# Redesigning a helical minibinder against a DUF4174 protein

The starting design is an 84-residue minibinder that meets its target, a DUF4174 domain-containing protein from Rhodobacterales, with its second and third helices. The structures and binding effects described here may be plausible, but all are computed, not measured.

Target sequence: MADTDNLNDFLWQSRPVVVFADSENDPRFEQQMALLEAQADALAERDIVVLTDTDASLKSPLRNTLRPRGFMIALIGKDGGVKLRKASPWDVRELTRVVDKMPMRQREVRDRREVDAAQE

Starting binder sequence: SEEDRKDLAELLALIKKFIAELNKKEFKTKDEVDKFAEDTKKEFENEIKNASPKVKKIAEDKFDDFLYDVQKLYQKLEKLEEKQ

Here is the predicted structure of the unmutated complex.
């Protein structure tokens, strides 16, 4: 896990996706990480950063905040709020659809398109 | 329903108040902006808790839209602080 266990480091810049497991050998963790890696560009485009925590014995601040039991994946908004939690591997295309329905994300996309159009 | 219409009008008025406050205050640091966002979120969550699912969706979307303005101000102040 990163040296900073405080989600505040990501406020207003990134959308953390935090993946918990009791071991990095958990099949659900391995499946989830493969799914996330396959969509790395789509995640980066949406300012998503992936964080992992596979050692419950460390009792990290993230575990105190999100309180996982075994495998869990959580999506945190740019405002620091928990947007979704799932106890099983999550389809990454569905994760990106959840983000794309957020009005904040829709404004980000529109503003980016307007900048691109102005530079033609 | 009439109850939904009244609830929604009150929630939208609350969000308009937050927008006015965001535009009126002189924020000096990114931490002040974040504190403001946290305070408005707590107030909004308290006022929306008993609303119908339909009202909640509309109001929450409008509040999320307001948070984009917060994000832009936070990022502006963050850049200014990095240059100092």
């Amino acid at each position: 896990m990163a040296d900073t266990d405080n989600l505040n480091d990501f406020l207003w810049q990134s959308r953390p996706v935090v993946v918990f497991a009791d071991s990095e050998n958990d099949p659900r963790f391995e499946q989830q990480m493969a799914l996330l890696e396959a969509q790395a560009d789509a995640l980066a485009e949406r300012d998503i950063v992936v964080l992992t925590d596979t050692d419950a014995s460390l009792k990290s601040p993230l575990r105190n905040t999100l309180r996982p039991r075994g495998f869990m994946i959580a999506l945190i908004g740019k405002d620091g709020g928990v947007k979704l939690r799932k106890a099983s591997p999550w389809d990454v295309r569905e994760l990106t659809r959840v983000v794309d329905k957020m009005p904040m994300r829709q404004r980000e996309v529109r503003d980016r398109r307007e900048v691109d159009a102005a530079q033609e | 329903s009439e109850e939904d219409r009244k609830d929604l009008a009150e929630l939208l008025a609350l969000i308009k108040k937050f927008i006015a406050e965001l535009n009126k205050k002189e924020f000096k640091t990114k931490d002040e902006v974040d504190k403001f966002a946290e305070d408005t979120k707590k107030e909004f969550e308290n006022e929306i808790k008993n609303a119908s699912p339909k009202v909640k969706k509309i109001a929450e979307d409008k509040f999320d839209d307001f948070l984009y303005d917060v994000q832009k101000l936070y990022q502006k102040l963050e850049k200014l602080e990095e240059k100092q």

Binder residues D34 and A37 in helix 2, and L67, V70, Q71, Y74 and Q75 in helix 3, gather around the target's W12, a loop residue. Binder K41 forms a salt bridge with target D79, and binder E78 hydrogen-bonds to target Q13. Helix 3 also crosses a helical part of the target, where binder D61, D64, D65, Y68, D69 and K72 meet target P103, M104, R107, E108 and D111.

Each trial alters the baseline, meaning the best design so far, and is compared with it.

## Trial 1

Replacing D with E at position 34 makes predicted binding weaker. Binder D34, in helix 2, hydrogen-bonds to target W12, whereas glutamate only grazes L11 and W12. The charge is unchanged, so the extra methylene probably carries the carboxylate out of position. The baseline stays.

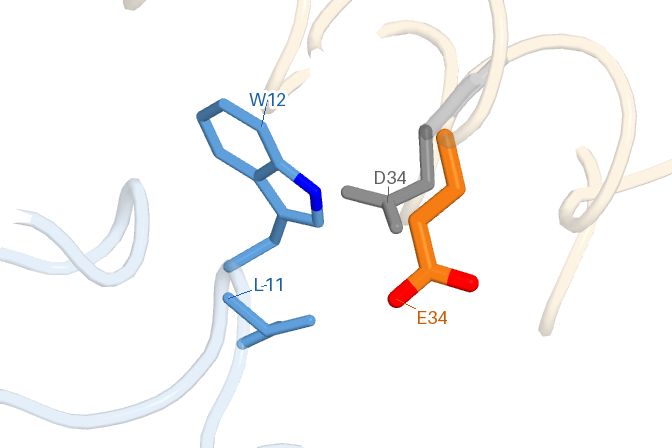
D to E at position 34 beside target L11 and W12, with the old side chain gray, the new one orange and target residues blue. Only one of the repeated predictions is pictured each time, with dashes for its possible hydrogen bonds; a bond that most other predictions lack is treated as absent in the text.

## Trial 2

Changing Q to Y at position 71 and E to N at position 78 ranks far lower. These helix 3 residues had rested against target W12 and hydrogen-bonded to Q13, respectively, and the variant cannot be placed reliably. Crowding by tyrosine or loss of reach by asparagine could be responsible. Neither is kept.

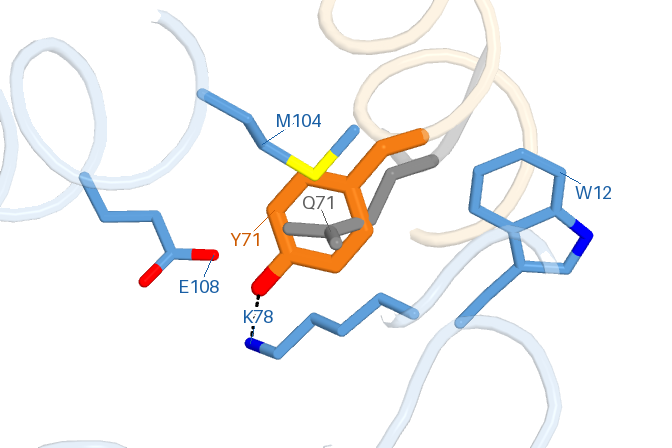
Q to Y at position 71, with target W12, K78, M104 and E108.

## Trial 3

Together, D to F at position 34, D to V at position 65 and V to M at position 70 are predicted to be severely damaging. No dependable binding arrangement emerges. The replacements remove the side chains that hydrogen-bond to target W12 and pair with R107, while adding bulk beside W12. Their effects cannot be separated, and all are dropped.

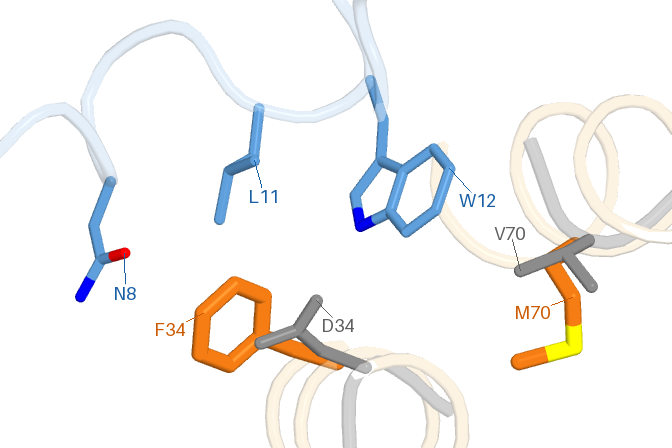
D to F at position 34 and V to M at position 70, with target N8, L11 and W12.

## Trial 4

Y to L at position 68 is expected to hurt greatly. In the baseline, this helix 3 tyrosine lies across target M104, R107, E108 and D111 and hydrogen-bonds to D111. Leucine is hydrophobic but has neither the broad ring nor the hydroxyl, which may explain why the variant's placement is uncertain. Tyrosine stays.

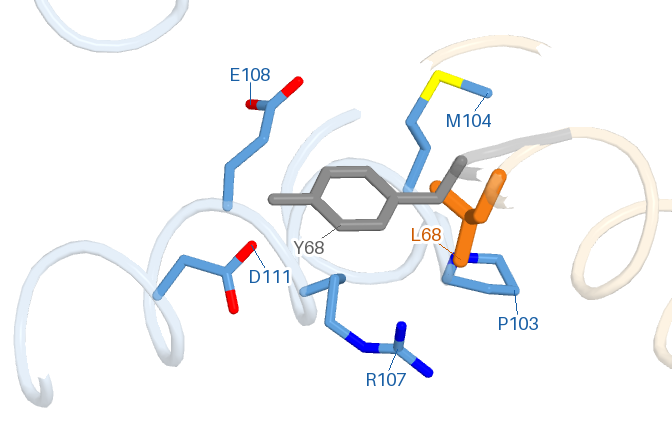
Y to L at position 68, with target P103, M104, R107, E108 and D111.

## Trial 5

With Q to W at position 71, predicted binding is much weaker. Glutamine sits against target W12, but the tryptophan variant finds no convincing orientation. This single replacement suggests that the space is too tight for a large ring, as may also be the case in trial 2. It is discarded.

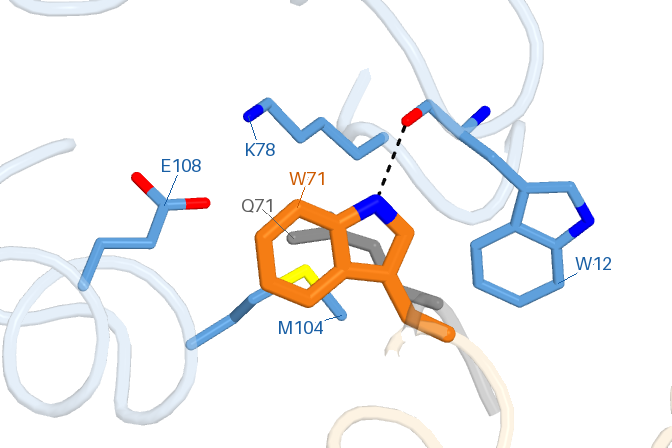
Q to W at position 71, with target W12, K78, M104 and E108.

## Trial 6

Q to A at position 71 ranks higher. Alanine keeps the contact with target W12, and elsewhere binder K41 no longer sits near the like-charged target K83. A small nonpolar side chain that favors helices may fit here more easily, with no amide to bury. This variant becomes the baseline.

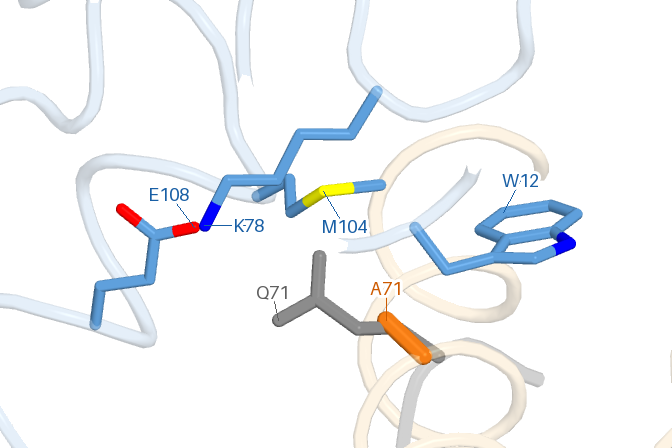
Q to A at position 71, with target W12, K78, M104 and E108.

## Trial 7

The pairing of K to V at position 25 with K to M at position 41 is predicted to be advantageous. Position 25, in a binder loop, has no lasting target contact with either residue. Position 41 trades its salt bridge with target D79 for contact with W12. Methionine's flexible, nonpolar chain suits an aromatic neighbor and is the likelier cause, although it is not tested alone. Both replacements join the baseline.

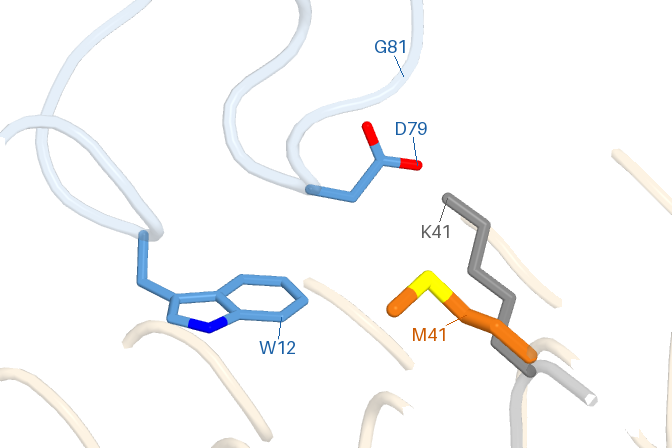
K to M at position 41, with target W12, D79 and G81.

## Trial 8

A to K at position 20 is predicted to be tolerated, ranking about level with the baseline. Neither residue at this helix 1 position engages the target steadily, which is consistent with the lack of effect. Alanine is retained.

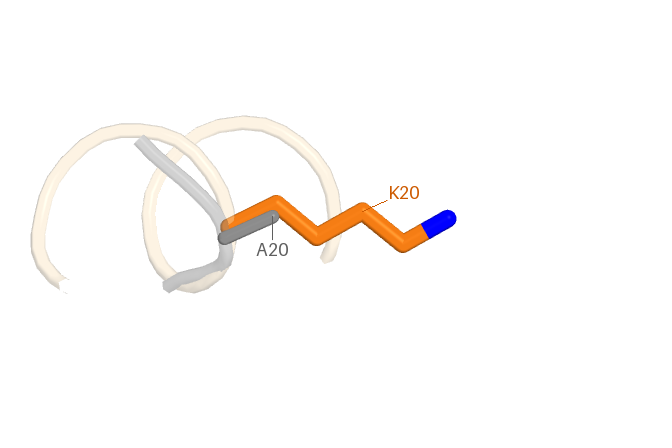
A to K at position 20, with no target residue near enough to draw.

## Trial 9

Predicted binding becomes far weaker with D to S at position 69. The helix 3 aspartate forms a salt bridge with target R107, which the short, neutral serine only brushes. Binder D65 also loses its close packing with R107. The acid at 69 probably helps hold the arginine in place, and it remains.

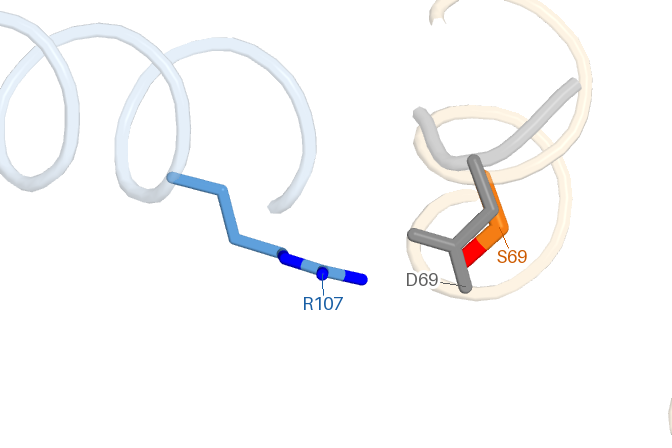
D to S at position 69, with target R107.

## Trial 10

Combining D to R at position 64 with A to M at position 71 ranks much lower. In helix 3, D64 had touched target P103 and hydrogen-bonded to the M104 backbone, while A71 touched W12. The variant has no trustworthy placement. Arginine cannot accept a hydrogen bond as aspartate does, and methionine may crowd position 71, so either could matter. Both are dropped.

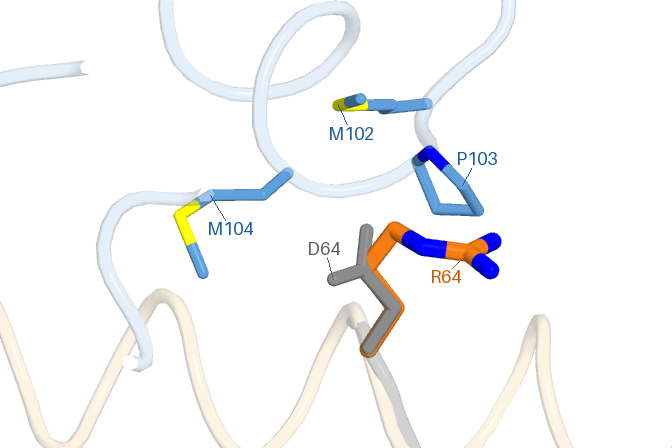
D to R at position 64, overlaid on the baseline pose, with target M102, P103 and M104.

## Trial 11

Y to G at position 68, Y to V at position 74 and E to T at position 78 are together expected to hurt badly. Glycine keeps only faint contact with target M104 and R107, valine still meets W12, and threonine loses the hydrogen bond to Q13. Binder D65 packs less closely with R107, although K72 gains a salt bridge with target D111. Given trial 4, losing Y68 is the leading suspect. The baseline stands.

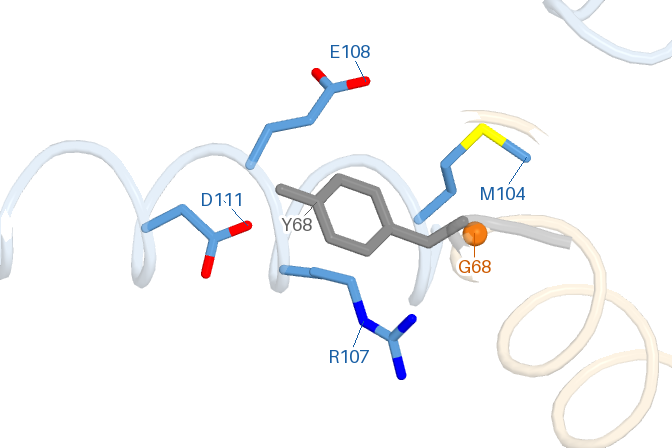
Y to G at position 68, with target M104, R107, E108 and D111.

## Trial 12

A variant with D to A at position 64, D to T at position 69 and A to E at position 71 has much weaker predicted binding. Its position on the target is unresolved. It gives up the acids that engage the target's M104 backbone and R107, and puts a charge where alanine met W12. Any of these could be costly, and none is kept.

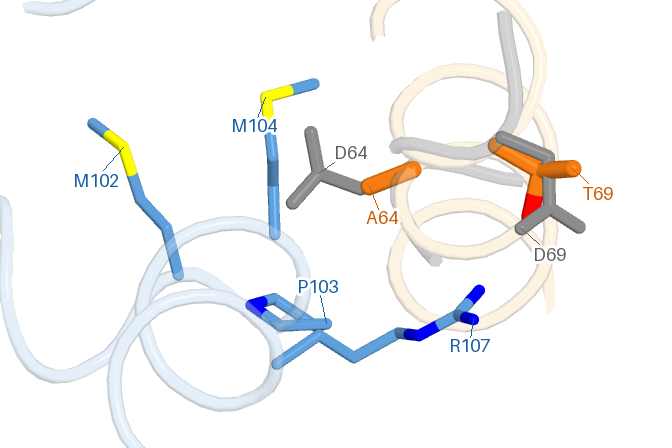
D to A at position 64 and D to T at position 69, overlaid on the baseline pose, with target M102, P103, M104 and R107.

## Trial 13

E to K at position 26, D to S at position 34 and A to V at position 71 are jointly expected to help. Binder loop position 26 makes no steady target contact before or after, and serine preserves the hydrogen bond to target W12. Valine reaches beyond W12 to target K78 and M104, plausibly filling space that alanine leaves empty.

Elsewhere, binder Y74 gains contact with target Q13, E78 loses its hydrogen bond to Q13, D65 packs less closely with R107, and K72 approaches that like-charged arginine. No single replacement can be credited, and all three enter the baseline.

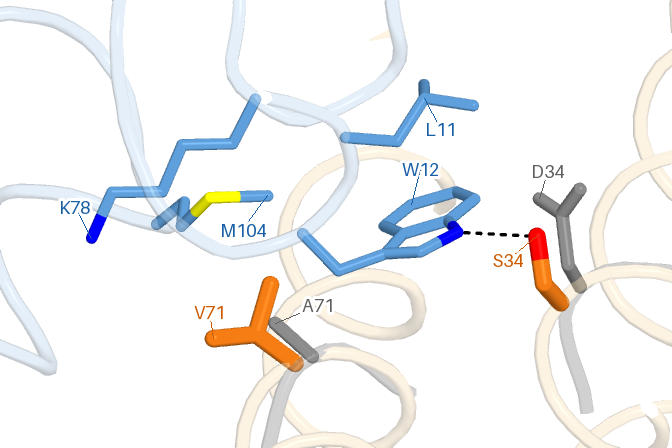
A to V at position 71 and D to S at position 34, with target L11, W12, K78 and M104.

## Trial 14

Changing D to E at position 64, L to N at position 67 and D to Y at position 69 is predicted to be highly damaging. Glutamate still touches target P103 but loses the M104 backbone bond and nears the like-charged D79. Asparagine, touching W12 and M104, puts a polar group where leucine lay against W12 and D79. Tyrosine abandons the R107 salt bridge. Backbone-involving hydrogen bonds from binder D65 to R107 and Q75 to W12 also vanish, suggesting a broadly loosened interface. The baseline is unchanged.

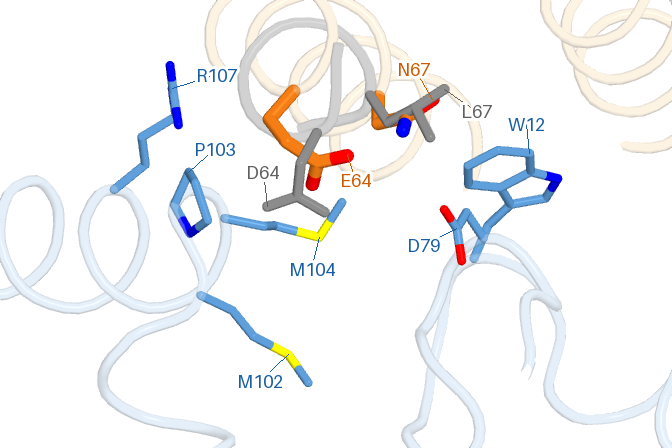
D to E at position 64 and L to N at position 67, with target W12, D79, M102, P103, M104 and R107.

## Trial 15

D to A at position 65 with V to A at position 71 ranks lower. Position 65 keeps its backbone hydrogen bond to target R107 but loses the salt bridge, while position 71 retains only its W12 contact. Binder K72 is no longer close to R107, but that apparently fails to compensate. Either loss may contribute, and D65 and V71 stay.

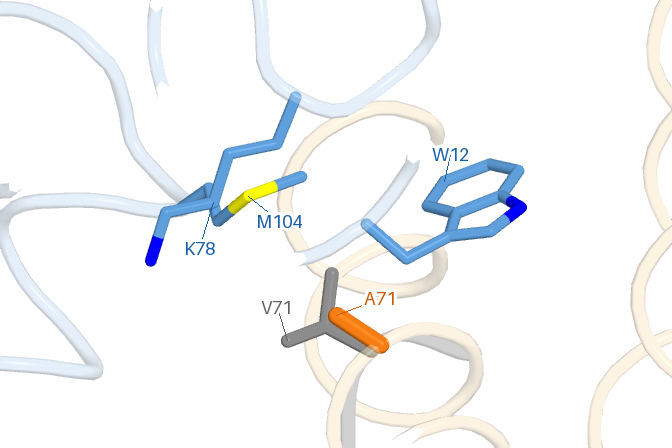
V to A at position 71, with target W12, K78 and M104.

## Trial 16

Predicted binding is far weaker with D to E at position 64, L to I at position 67 and Y to K at position 68. The variant cannot be positioned with confidence. It lengthens the acid that bonds to the target's M104 backbone, changes the branching beside W12, and swaps a ring for a positive charge near R107. Losing tyrosine may suffice, though it is not isolated here. All three are dropped.

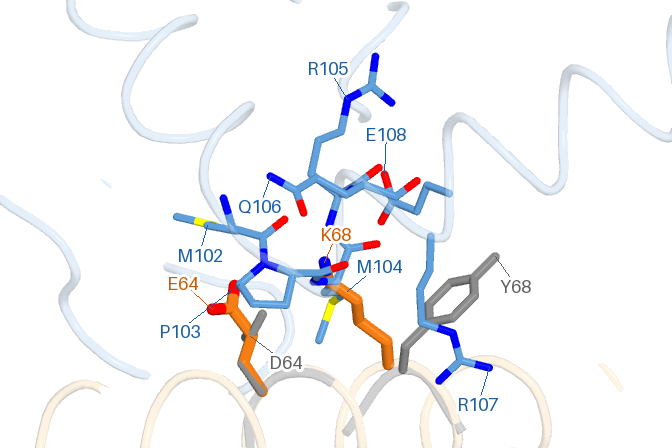
Y to K at position 68 and D to E at position 64, overlaid on the baseline pose, with target M102 through E108.

## Trial 17

Y to Q at position 68 ranks far lower, and its binding arrangement is uncertain. Glutamine can form hydrogen bonds but lacks the flat ring that spans target M104, R107, E108 and D111. Together with the leucine result, this suggests that neither polarity nor hydrophobicity alone is enough. Tyrosine is retained.

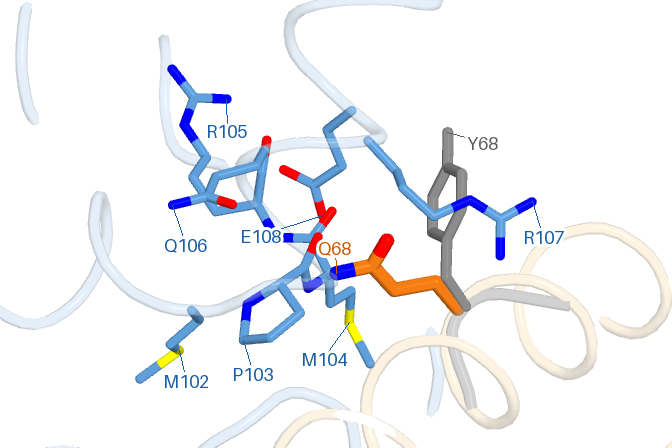
Y to Q at position 68, overlaid on the baseline pose, with target M102 through E108.

## The resulting design

The best design overall comes from trial 13. It ranks far higher than the start, and its interface is predicted with confidence. It carries K to V at position 25, E to K at position 26, D to S at position 34, K to M at position 41 and Q to V at position 71.

Final binder sequence: SEEDRKDLAELLALIKKFIAELNKVKFKTKDEVSKFAEDTMKEFENEIKNASPKVKKIAEDKFDDFLYDVVKLYQKLEKLEEKQ

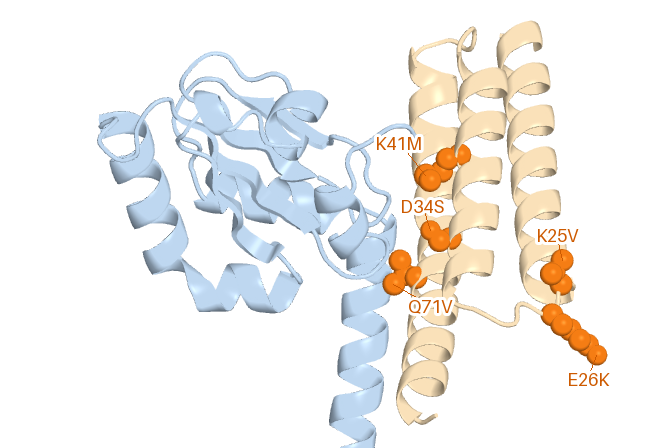
The final complex, with the target pale blue, the binder pale orange and side chains that differ from the start as orange spheres.

## What this target wants from a binder

Around target W12, the predictions favor a snug, mostly nonpolar cradle of binder A37, M41, L67, V70, V71 and Y74, with Q75 hydrogen-bonding to the W12 backbone. Position 71 does best with a small nonpolar residue: alanine outranks glutamine, and valine appears in the best design. Position 34 suits a short hydrogen-bonding side chain such as serine or aspartate.

Along the target's helix, the predictions favor tyrosine at binder position 68, for its ring and its bond to D111, and aspartate at 69 to pair with R107. Aspartates at 64, for the M104 backbone, and at 65, for R107, also appear worth keeping, although they are only replaced in combinations.

The changes to avoid, on these predictions, are replacing Y68, removing the acid at 69, and putting a bulky side chain at 71 or a longer one at 34.